The binder, an antibody Fv, covers a largely helical surface and the adjoining loops of the periplasmic heavy metal sensor from Leptonema illini. All structures and binding effects here are computed predictions, not experimental findings.

Target sequence, possibly one domain of the protein: MLKKTMLAALLFALALPALHAQPPEDMDGPRPEMAERMLKKMQKDLDLTEEQSTKIKTIHEKYRAKQQTLREKIDPLHKQLMQTMMSDSPNRAQFESLLRKLSDLRIEARLVEFDQRQETMAVLTAEQRTKWKQIMEKHRKKFKEAREDRRERPDRD

Starting design: VH: QVQLQQPGAELVKPGASVKLSCKASGYTSYFSSIHWVKQRPGRGLEWIGRINLGDGSTAYNEKFKSKATLTVDKPSSTAYMALSSLTSADSAVYYCARSDYDDYGALDYWGQGTTLTVSS VL: QAVVTQESALTTSPGETVTLTCRSSTGIDLELVLVNWVQEKPDHLFTGLIGGTSNRLPGVPARFSGSLIGDKAALTITGGQTEDEAIYFCALDYQGFFVFGGGTKLTVL

Here is the predicted structure of the unmutated complex.
Amino acid sequence: MLKKTMLAALLFALALPALHAQPPEDMDGPRPEMAERMLKKMQKDLDLTEEQSTKIKTIHEKYRAKQQTLREKIDPLHKQLMQTMMSDSPNRAQFESLLRKLSDLRIEARLVEFDQRQETMAVLTAEQRTKWKQIMEKHRKKFKEAREDRRERPDRD
Amino acid sequence: QVQLQQPGAELVKPGASVKLSCKASGYTSYFSSIHWVKQRPGRGLEWIGRINLGDGSTAYNEKFKSKATLTVDKPSSTAYMALSSLTSADSAVYYCARSDYDDYGALDYWGQGTTLTVSS
Amino acid sequence: QAVVTQESALTTSPGETVTLTCRSSTGIDLELVLVNWVQEKPDHLFTGLIGGTSNRLPGVPARFSGSLIGDKAALTITGGQTEDEAIYFCALDYQGFFVFGGGTKLTVL
Repeated sequence: MLKKTMLAALLFALALPALHAQPPEDMDGPRPEMAERMLKKMQKDLDLTEEQSTKIKTIHEKYRAKQQTLREKIDPLHKQLMQTMMSDSPNRAQFESLLRKLSDLRIEARLVEFDQRQETMAVLTAEQRTKWKQIMEKHRKKFKEAREDRRERPDRD
Repeated sequence: QVQLQQPGAELVKPGASVKLSCKASGYTSYFSSIHWVKQRPGRGLEWIGRINLGDGSTAYNEKFKSKATLTVDKPSSTAYMALSSLTSADSAVYYCARSDYDDYGALDYWGQGTTLTVSS
Repeated sequence: QAVVTQESALTTSPGETVTLTCRSSTGIDLELVLVNWVQEKPDHLFTGLIGGTSNRLPGVPARFSGSLIGDKAALTITGGQTEDEAIYFCALDYQGFFVFGGGTKLTVL
């Protein structure tokens, strides 16, 4: 449950290469609860067959489980990192070791997200993939414009 | 339990810079972020940006990109927002708020806000 | 504010059910975002209520629920109480980027 929406939200944010070009600076971490809504949206807007819907749900559950396993490894290491930094005499070697382990796990988590995206897109037809990319790009643009608030001046209220 | 501690008030002169702090205490995860939100009287809430406590990565509302700079001191779990070239339009209450994977990415815990007054 | 629209004010009575709404005036599809609901009580006391559009955050009373209804996000308070008098903001969340609504002042008489 906890990681389901993160995987789906990242998957559905792939309308542009921005995922691979921008993720460290422009992306906050995972957003739960999006996976089921994205599948529902795909079913509505892309006319998914029952077979396609079942395949994507199976892919989602597989990758949710992988992300949960990674979270179970990351959380205790992060706790140890915080404990190390809060100690009276932080051990530099232990700190570095924990940072390196966390970095490797974060890379692995990103690769899991990439693989999920590739498997999900492979279930769609070429026409469905094109339509989905257009839907997501239009959404990203609308949200960016609303977020940047260039049409609404902050000192006019 | 997470608590976000902010100074209550800051008084600064126009043209100066200020660095607002937000100290997170309690449990944090590697995917926690601290968001900054501006509230002026009668004008609602504006999202400024966020910084990830684990890796220091940032994202900004473009409107604030030249005004705000977000940093984190990981050992103390303290996030900072520097505001530059202050004008009266920057007078507001500034909140920090946390998001975390386990909380659906929601802004679940908020600081009490720092009231920034820019006055000669 | 104009981009994300909420009722400016609503009045309810103790024990009544009230629904606050949140919509995009610029055509953002709420199926493609997560909707947050945040409560502001006097002296700038902000608390998250709902994340992920429909998920009650830990410690939030069961009378609060979130949903999508048509083209709107909704916060429903079932059996409202006097302490629920507050300002309620929705916030649209896309990839950790937020846009807030203008807020609804709920009065409980």

Numbering is sequential along each chain. Each trial edits the working design, the best so far, and is compared with it.

In the heavy-chain S33D/light-chain L30Y variant, the predicted interaction with the target is greatly weakened. Heavy-chain S33 in CDR-H1 hydrogen-bonds to target D28, and the backbone of light-chain L30 in CDR-L1 bonds to target R37. The variant has no reliable pose, but an aspartate facing another aspartate could repel it, and the tyrosine may be too bulky. Neither edit is kept.

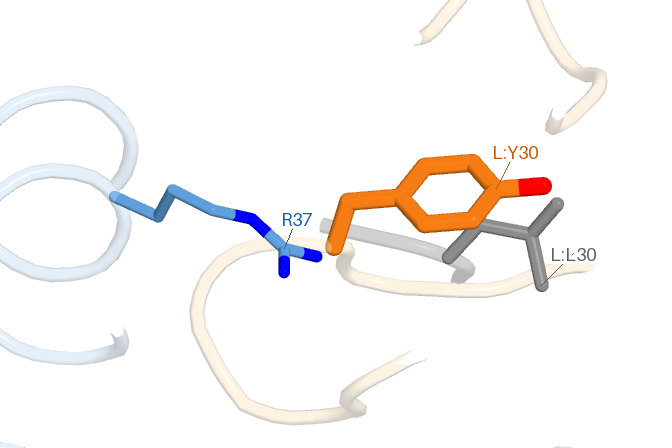
Light-chain L30Y near target R37, overlaid on the earlier pose, with the old side chain gray, the new one orange and target residues blue. In every panel, a dashed line is a polar contact in that particular model; some don't hold up in repeat predictions, and the text doesn't count them.

Heavy-chain T28I/light-chain L92V modifies the binder next, and its predicted affinity falls. In CDR-H1, heavy-chain T28 makes a backbone hydrogen bond to target H78, whereas the isoleucine only grazes target M85. Light-chain V92 in CDR-L3 still meets target F143, but light-chain V33 no longer does. The shorter side chain may loosen that hydrophobic cluster, though either edit could be responsible. Both are dropped.

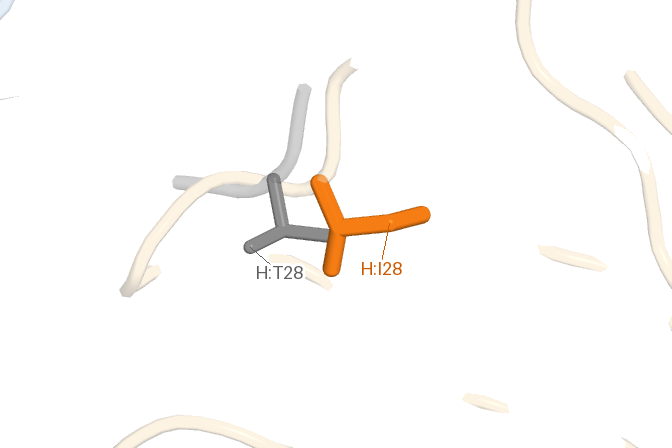
Heavy-chain T28I, with the old binder overlaid on the new pose and no target residue near enough to draw.

The predicted outcome of heavy-chain S99H/light-chain G96D is essentially no change in engagement. Heavy-chain S99 in CDR-H3 gives up its hydrogen bond to target D28, and light-chain G96 in CDR-L3 its faint contact with target R31. Neither replacement holds the target, so the serine's bond seems dispensable, perhaps offset by new packing as the pose shifts. The working design stands.

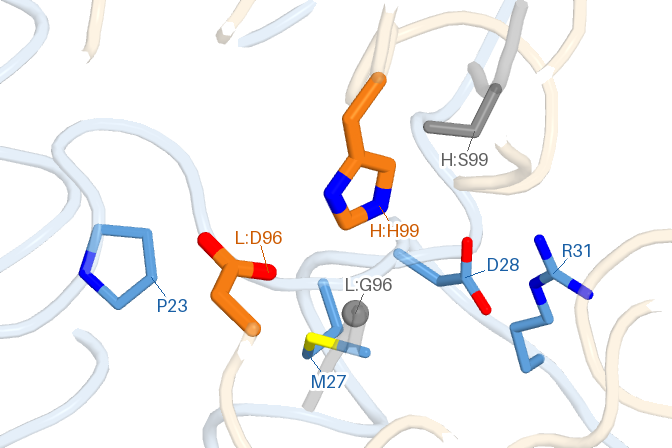
Light-chain G96D and heavy-chain S99H with target P23, M27, D28 and R31.

The heavy-chain R50N/Y101Q/light-chain V99W variant's modelled affinity sinks below the working design's. Heavy-chain R50 in CDR-H2 loses its contacts with target D26 and D28. In CDR-H3, glutamine gives up the packing of heavy-chain Y101 against target P30 and R71, flat surfaces well suited to a ring. Light-chain W99 in CDR-L3 keeps target F143 and R147 but exchanges A146 for R150. The cost cannot be divided among the three, and none is kept.

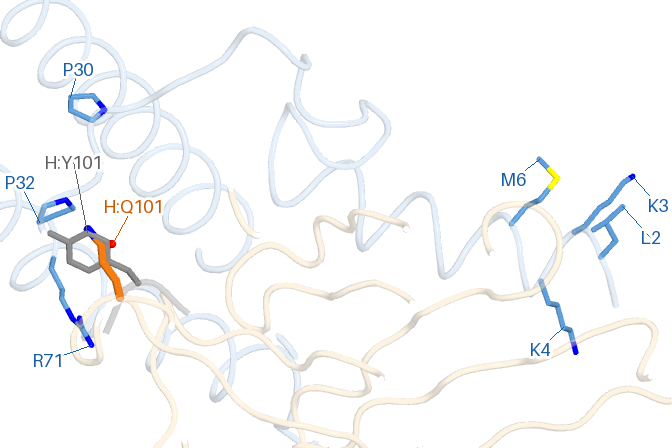
Heavy-chain Y101Q with target residues including P30, P32 and R71.

Should heavy-chain S29V/N52F/S57K be made, recognition is expected to continue about as before. Heavy-chain S29 in CDR-H1 only brushes the target, and the valine loses touch. In CDR-H2, heavy-chain F52 finds a hydrophobic partner in target M27, while position 57 makes no lasting contact as serine or lysine. The added packing brings no net benefit, and the edits are set aside.

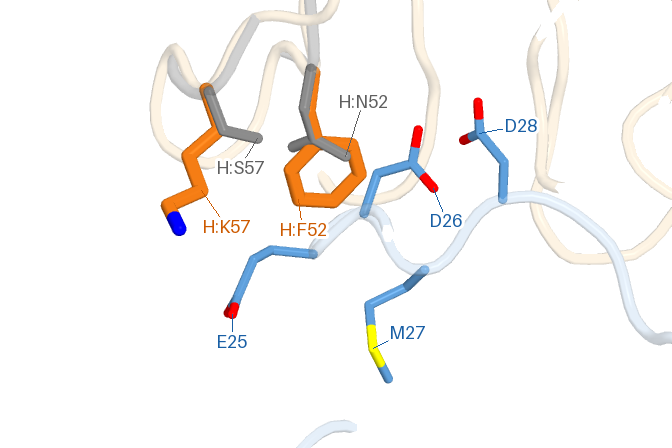
Heavy-chain N52F and S57K near target E25, D26, M27 and D28, with the old binder overlaid on the new pose.

In the light-chain T26Q/D29Y/L32Y variant, the computed interaction is much weaker. All three sit in CDR-L1, where T26 skims target K142, D29 forms a salt bridge with target K41, and L32 nestles among target M38, K41, M136 and H139. No dependable pose emerges. Removing the charge and forcing a rigid ring into the leucine's space are both plausible causes, and the variant is dropped.

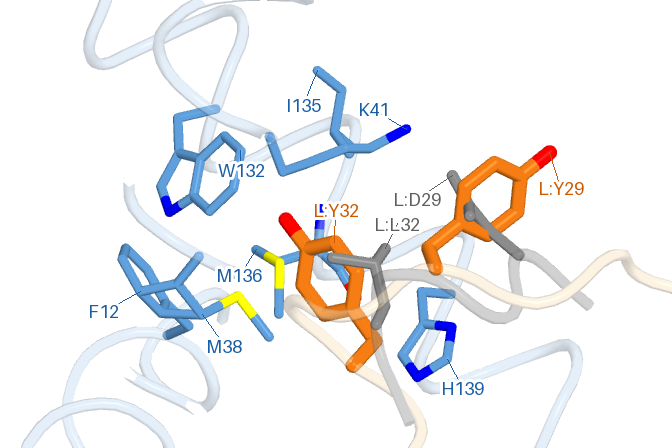
Light-chain L32Y and D29Y, overlaid on the earlier pose, with target residues including M38, K41, M136 and H139.

With heavy-chain Y30P/light-chain I28T, predicted affinity falls. Heavy-chain Y30 in CDR-H1 lies against target I74, H78, L102 and R106, while proline merely brushes target L81 and L99. Light-chain I28 in CDR-L1 rests on target K142 and F143, which the smaller, polar threonine hardly reaches. Lost hydrophobic packing at either site could explain the result, and neither edit is kept.

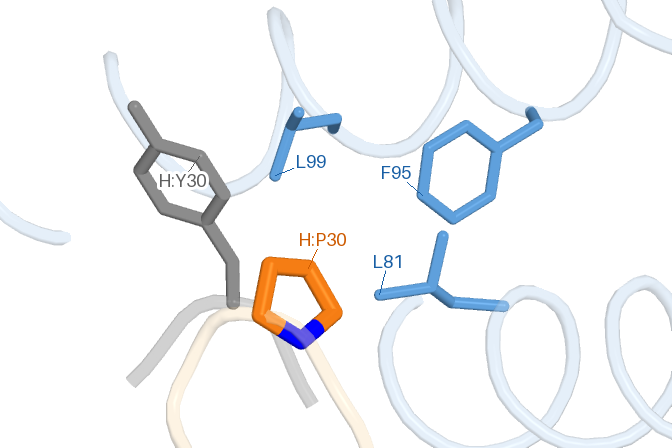
Heavy-chain Y30P near target L81, F95 and L99, with the old binder overlaid on the new pose.

The modelled outcome of heavy-chain Y30I/light-chain T53P is no real change. The isoleucine leaves the tyrosine's partners for target L99 and S103, and heavy-chain Y27 takes up target H78. Light-chain position 53 in CDR-L2 grazes target R37 before and after. Heavy-chain position 30 apparently can do without a ring if other packing compensates. The working design stands.

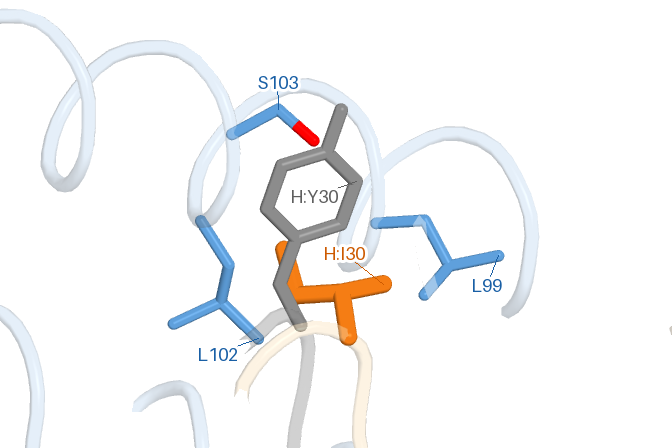
Heavy-chain Y30I near target L99, L102 and S103, with the old binder overlaid on the new pose.

The heavy-chain Y27M/F31A/light-chain F98L variant is predicted to bind less well than the working design. Alanine removes the ring that heavy-chain F31 lays against target P30 and I74. Heavy-chain position 27 and light-chain position 98, in CDR-L3, touch the target only lightly before and after. The lost phenylalanine packing is the most visible cause, though it is not isolated. All three edits are dropped.

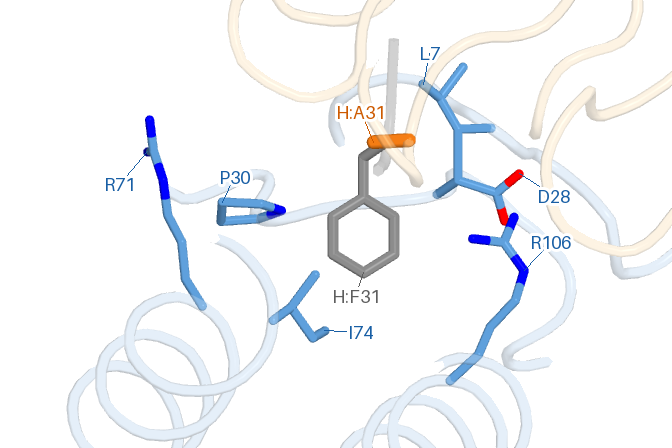
Heavy-chain F31A with target residues including D28, P30, I74 and R106.

Should heavy-chain D108A/light-chain D93Q be made, recognition is expected to improve. Light-chain position 93 in CDR-L3 trades a salt bridge with target R31 for a hydrogen bond to target D28. Heavy-chain position 108 in CDR-H3 has no lasting contact either way, but the pose shifts and heavy-chain Y104 settles against target P30. Shedding two negative charges may suit this partly acidic target loop. Both edits enter the working design.

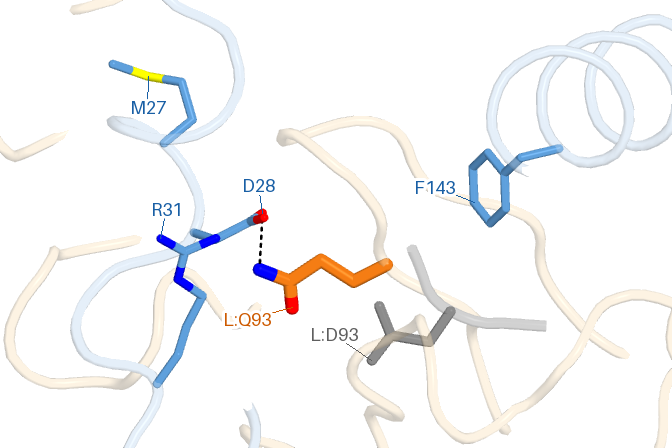
Light-chain D93Q with target M27, D28, R31 and F143.

In the light-chain L32M/Y94F variant, the predicted interaction is preserved. The flexible methionine keeps the leucine's partners and adds a backbone hydrogen bond to target H139. In CDR-L3, the phenylalanine retains target H139, R140 and F143 and adds M136, so the tyrosine's hydroxyl appears unnecessary. With no net gain, the working design stands.

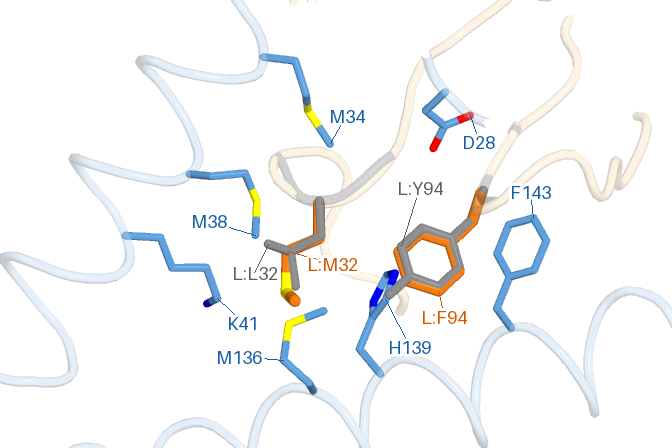
Light-chain L32M and Y94F with target residues including M38, K41, M136, H139 and F143, the old binder overlaid on the new pose.

With light-chain L32M/Y94F/F98W, predicted affinity rises. Light-chain M32 now also reaches target I135, and light-chain F94 packs as in the previous trial. The tryptophan is the only difference from that variant, so it earns the credit in this setting. Like the phenylalanine, it only skims target F143 and R147, so direct contacts do not explain the gain. It may act through the shifted pose, which brings heavy-chain F31 onto target R71. All three edits are carried forward.

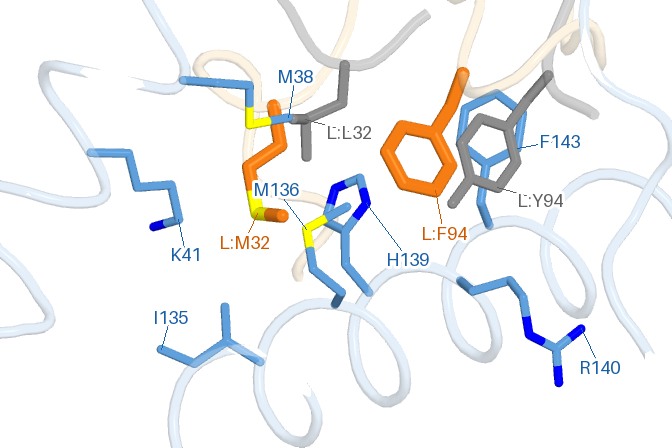
Light-chain L32M and Y94F with target M38, K41, I135, M136, H139, R140 and F143.

The computed outcome of heavy-chain A106S/light-chain N55Y/W98F is a loss of engagement. Heavy-chain position 106 in CDR-H3 stays clear of the target, while light-chain position 55 in CDR-L2 goes from grazing target E33 to packing against target R71. Light-chain position 98 keeps its faint contacts, but the pose moves and heavy-chain Y30 leaves target H78. This fits a role for the tryptophan without isolating it. The edits are dropped.

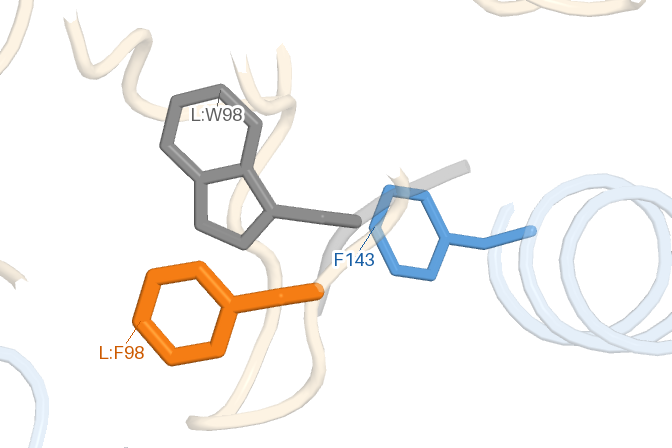
Light-chain W98F with target F143.

The heavy-chain T28I/L53P/light-chain N55Y variant's modelled affinity rises above the working design's. Light-chain Y55 now stacks against target R31 and hydrogen-bonds to it, a natural pairing for tyrosine and arginine. Heavy-chain I28 gives up the backbone bond to target H78, and heavy-chain position 53 in CDR-H2 remains out of contact. In the shifted pose, heavy-chain Y27 gains packing and hydrogen bonds at target D75. Two of these edits also appear in weaker variants, so context seems to matter and no single edit gets the credit. All three are carried forward.

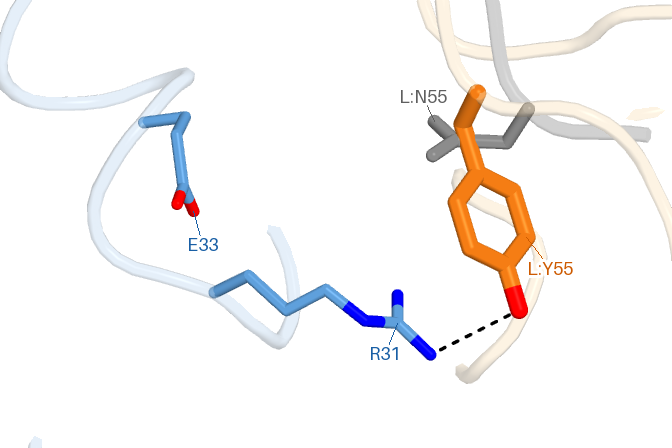
Light-chain N55Y with target R31 and E33.

Should heavy-chain F31Y/light-chain W98Y be made, recognition is expected to stay about level. Heavy-chain Y31 covers target R71, I74 and D75 as the phenylalanine does, and light-chain Y98 skims the same residues as the tryptophan. Tyrosine seems an adequate ring at both sites. Framework salt bridges to target E152 vanish with no net cost, and the working design stands.

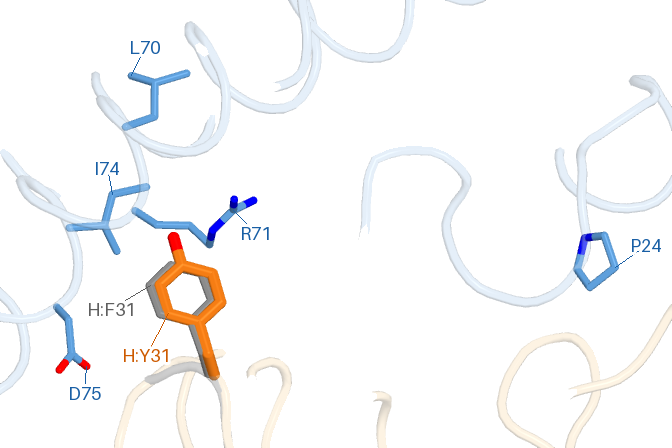
Heavy-chain F31Y with target P24, L70, R71, I74 and D75.

In the heavy-chain S29V/N52T/light-chain L30T variant, the predicted interaction is sharply weakened. Heavy-chain S29 by now hydrogen-bonds to target D75, which valine's side chain cannot do. That may be why an edit tolerated earlier could matter here. Heavy-chain T52 newly grazes target P24 and E25, and light-chain T30 loses the leucine's faint contact with target R37. The binder adopts a different pose, obscuring the cause, and nothing is kept.

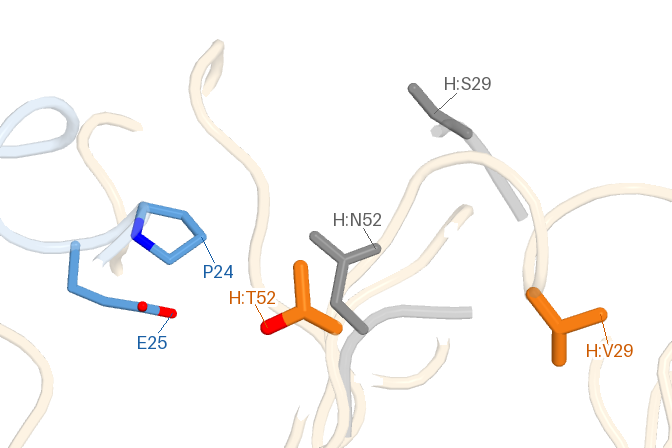
Heavy-chain N52T and S29V near target P24 and E25, with the old binder overlaid on the new pose.

With heavy-chain F31L/S33Y, predicted affinity falls steeply. The leucine loses the ring's hold on target R71, I74 and D75. The tyrosine reaches target D28, which the serine no longer contacts, but the pose shifts and heavy-chain Y27 lets go of target D75. A missing ring, added bulk or both may displace CDR-H1. The edits are dropped.

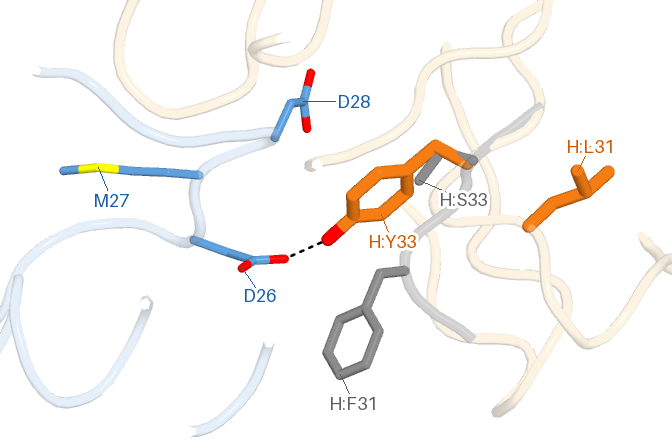
Heavy-chain F31L and S33Y near target D26, M27 and D28, with the old binder overlaid on the new pose.

The best design overall carries heavy-chain T28I/L53P/D108A and light-chain L32M/N55Y/D93Q/Y94F/F98W. It is predicted to bind far better than the starting design, with a confidently modelled interface.

Final design: VH: QVQLQQPGAELVKPGASVKLSCKASGYISYFSSIHWVKQRPGRGLEWIGRINPGDGSTAYNEKFKSKATLTVDKPSSTAYMALSSLTSADSAVYYCARSDYDDYGALAYWGQGTTLTVSS VL: QAVVTQESALTTSPGETVTLTCRSSTGIDLEMVLVNWVQEKPDHLFTGLIGGTSYRLPGVPARFSGSLIGDKAALTITGGQTEDEAIYFCALQFQGFWVFGGGTKLTVL

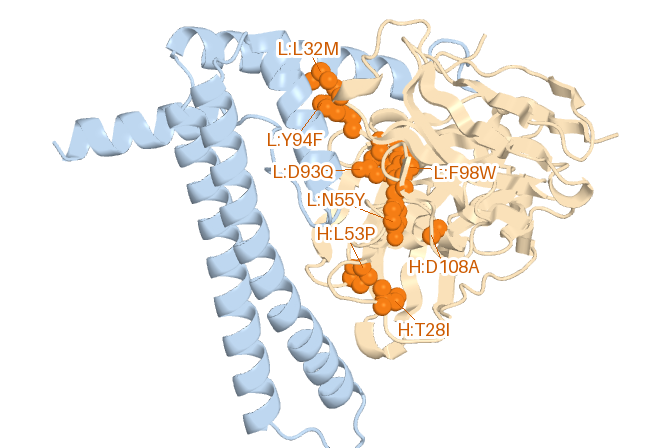
The whole final complex, with the target pale blue, the binder pale orange and side chains that differ from the start as orange spheres.

The predictions favor a binder that holds three areas of this target. On the helix bearing target R71, I74, D75 and H78, they favor aromatic rings at heavy-chain positions 27 and 31, a tyrosine or other sizeable hydrophobic residue at 30, and a small hydrogen-bond donor at 29. Along target G29, P30 and R31, they favor the tyrosines at heavy-chain 101 and 104 and, in the right context, light-chain 55.

Around target M136, H139 and F143, the preference is for hydrophobic packing from light-chain I28, V33, L92, F97 and V99, with leucine or methionine at 32 and a ring at 94. Light-chain D29 supplies the opposite charge for target K41. Tryptophan or tyrosine is favored at light-chain 98 despite little direct contact, and neutral residues at light-chain 93 and heavy-chain 108 are favored as a pair.

The predictions argue against losing the ring at heavy-chain 31, placing proline at heavy-chain 30, or shrinking the side chains around target F143. Every variant that replaces heavy-chain S33 or light-chain L30 fares far worse, as does the one that puts tyrosines at light-chain 29 and 32. Each of these warnings rests on edits made in combination, so the individual positions remain suspects rather than established causes.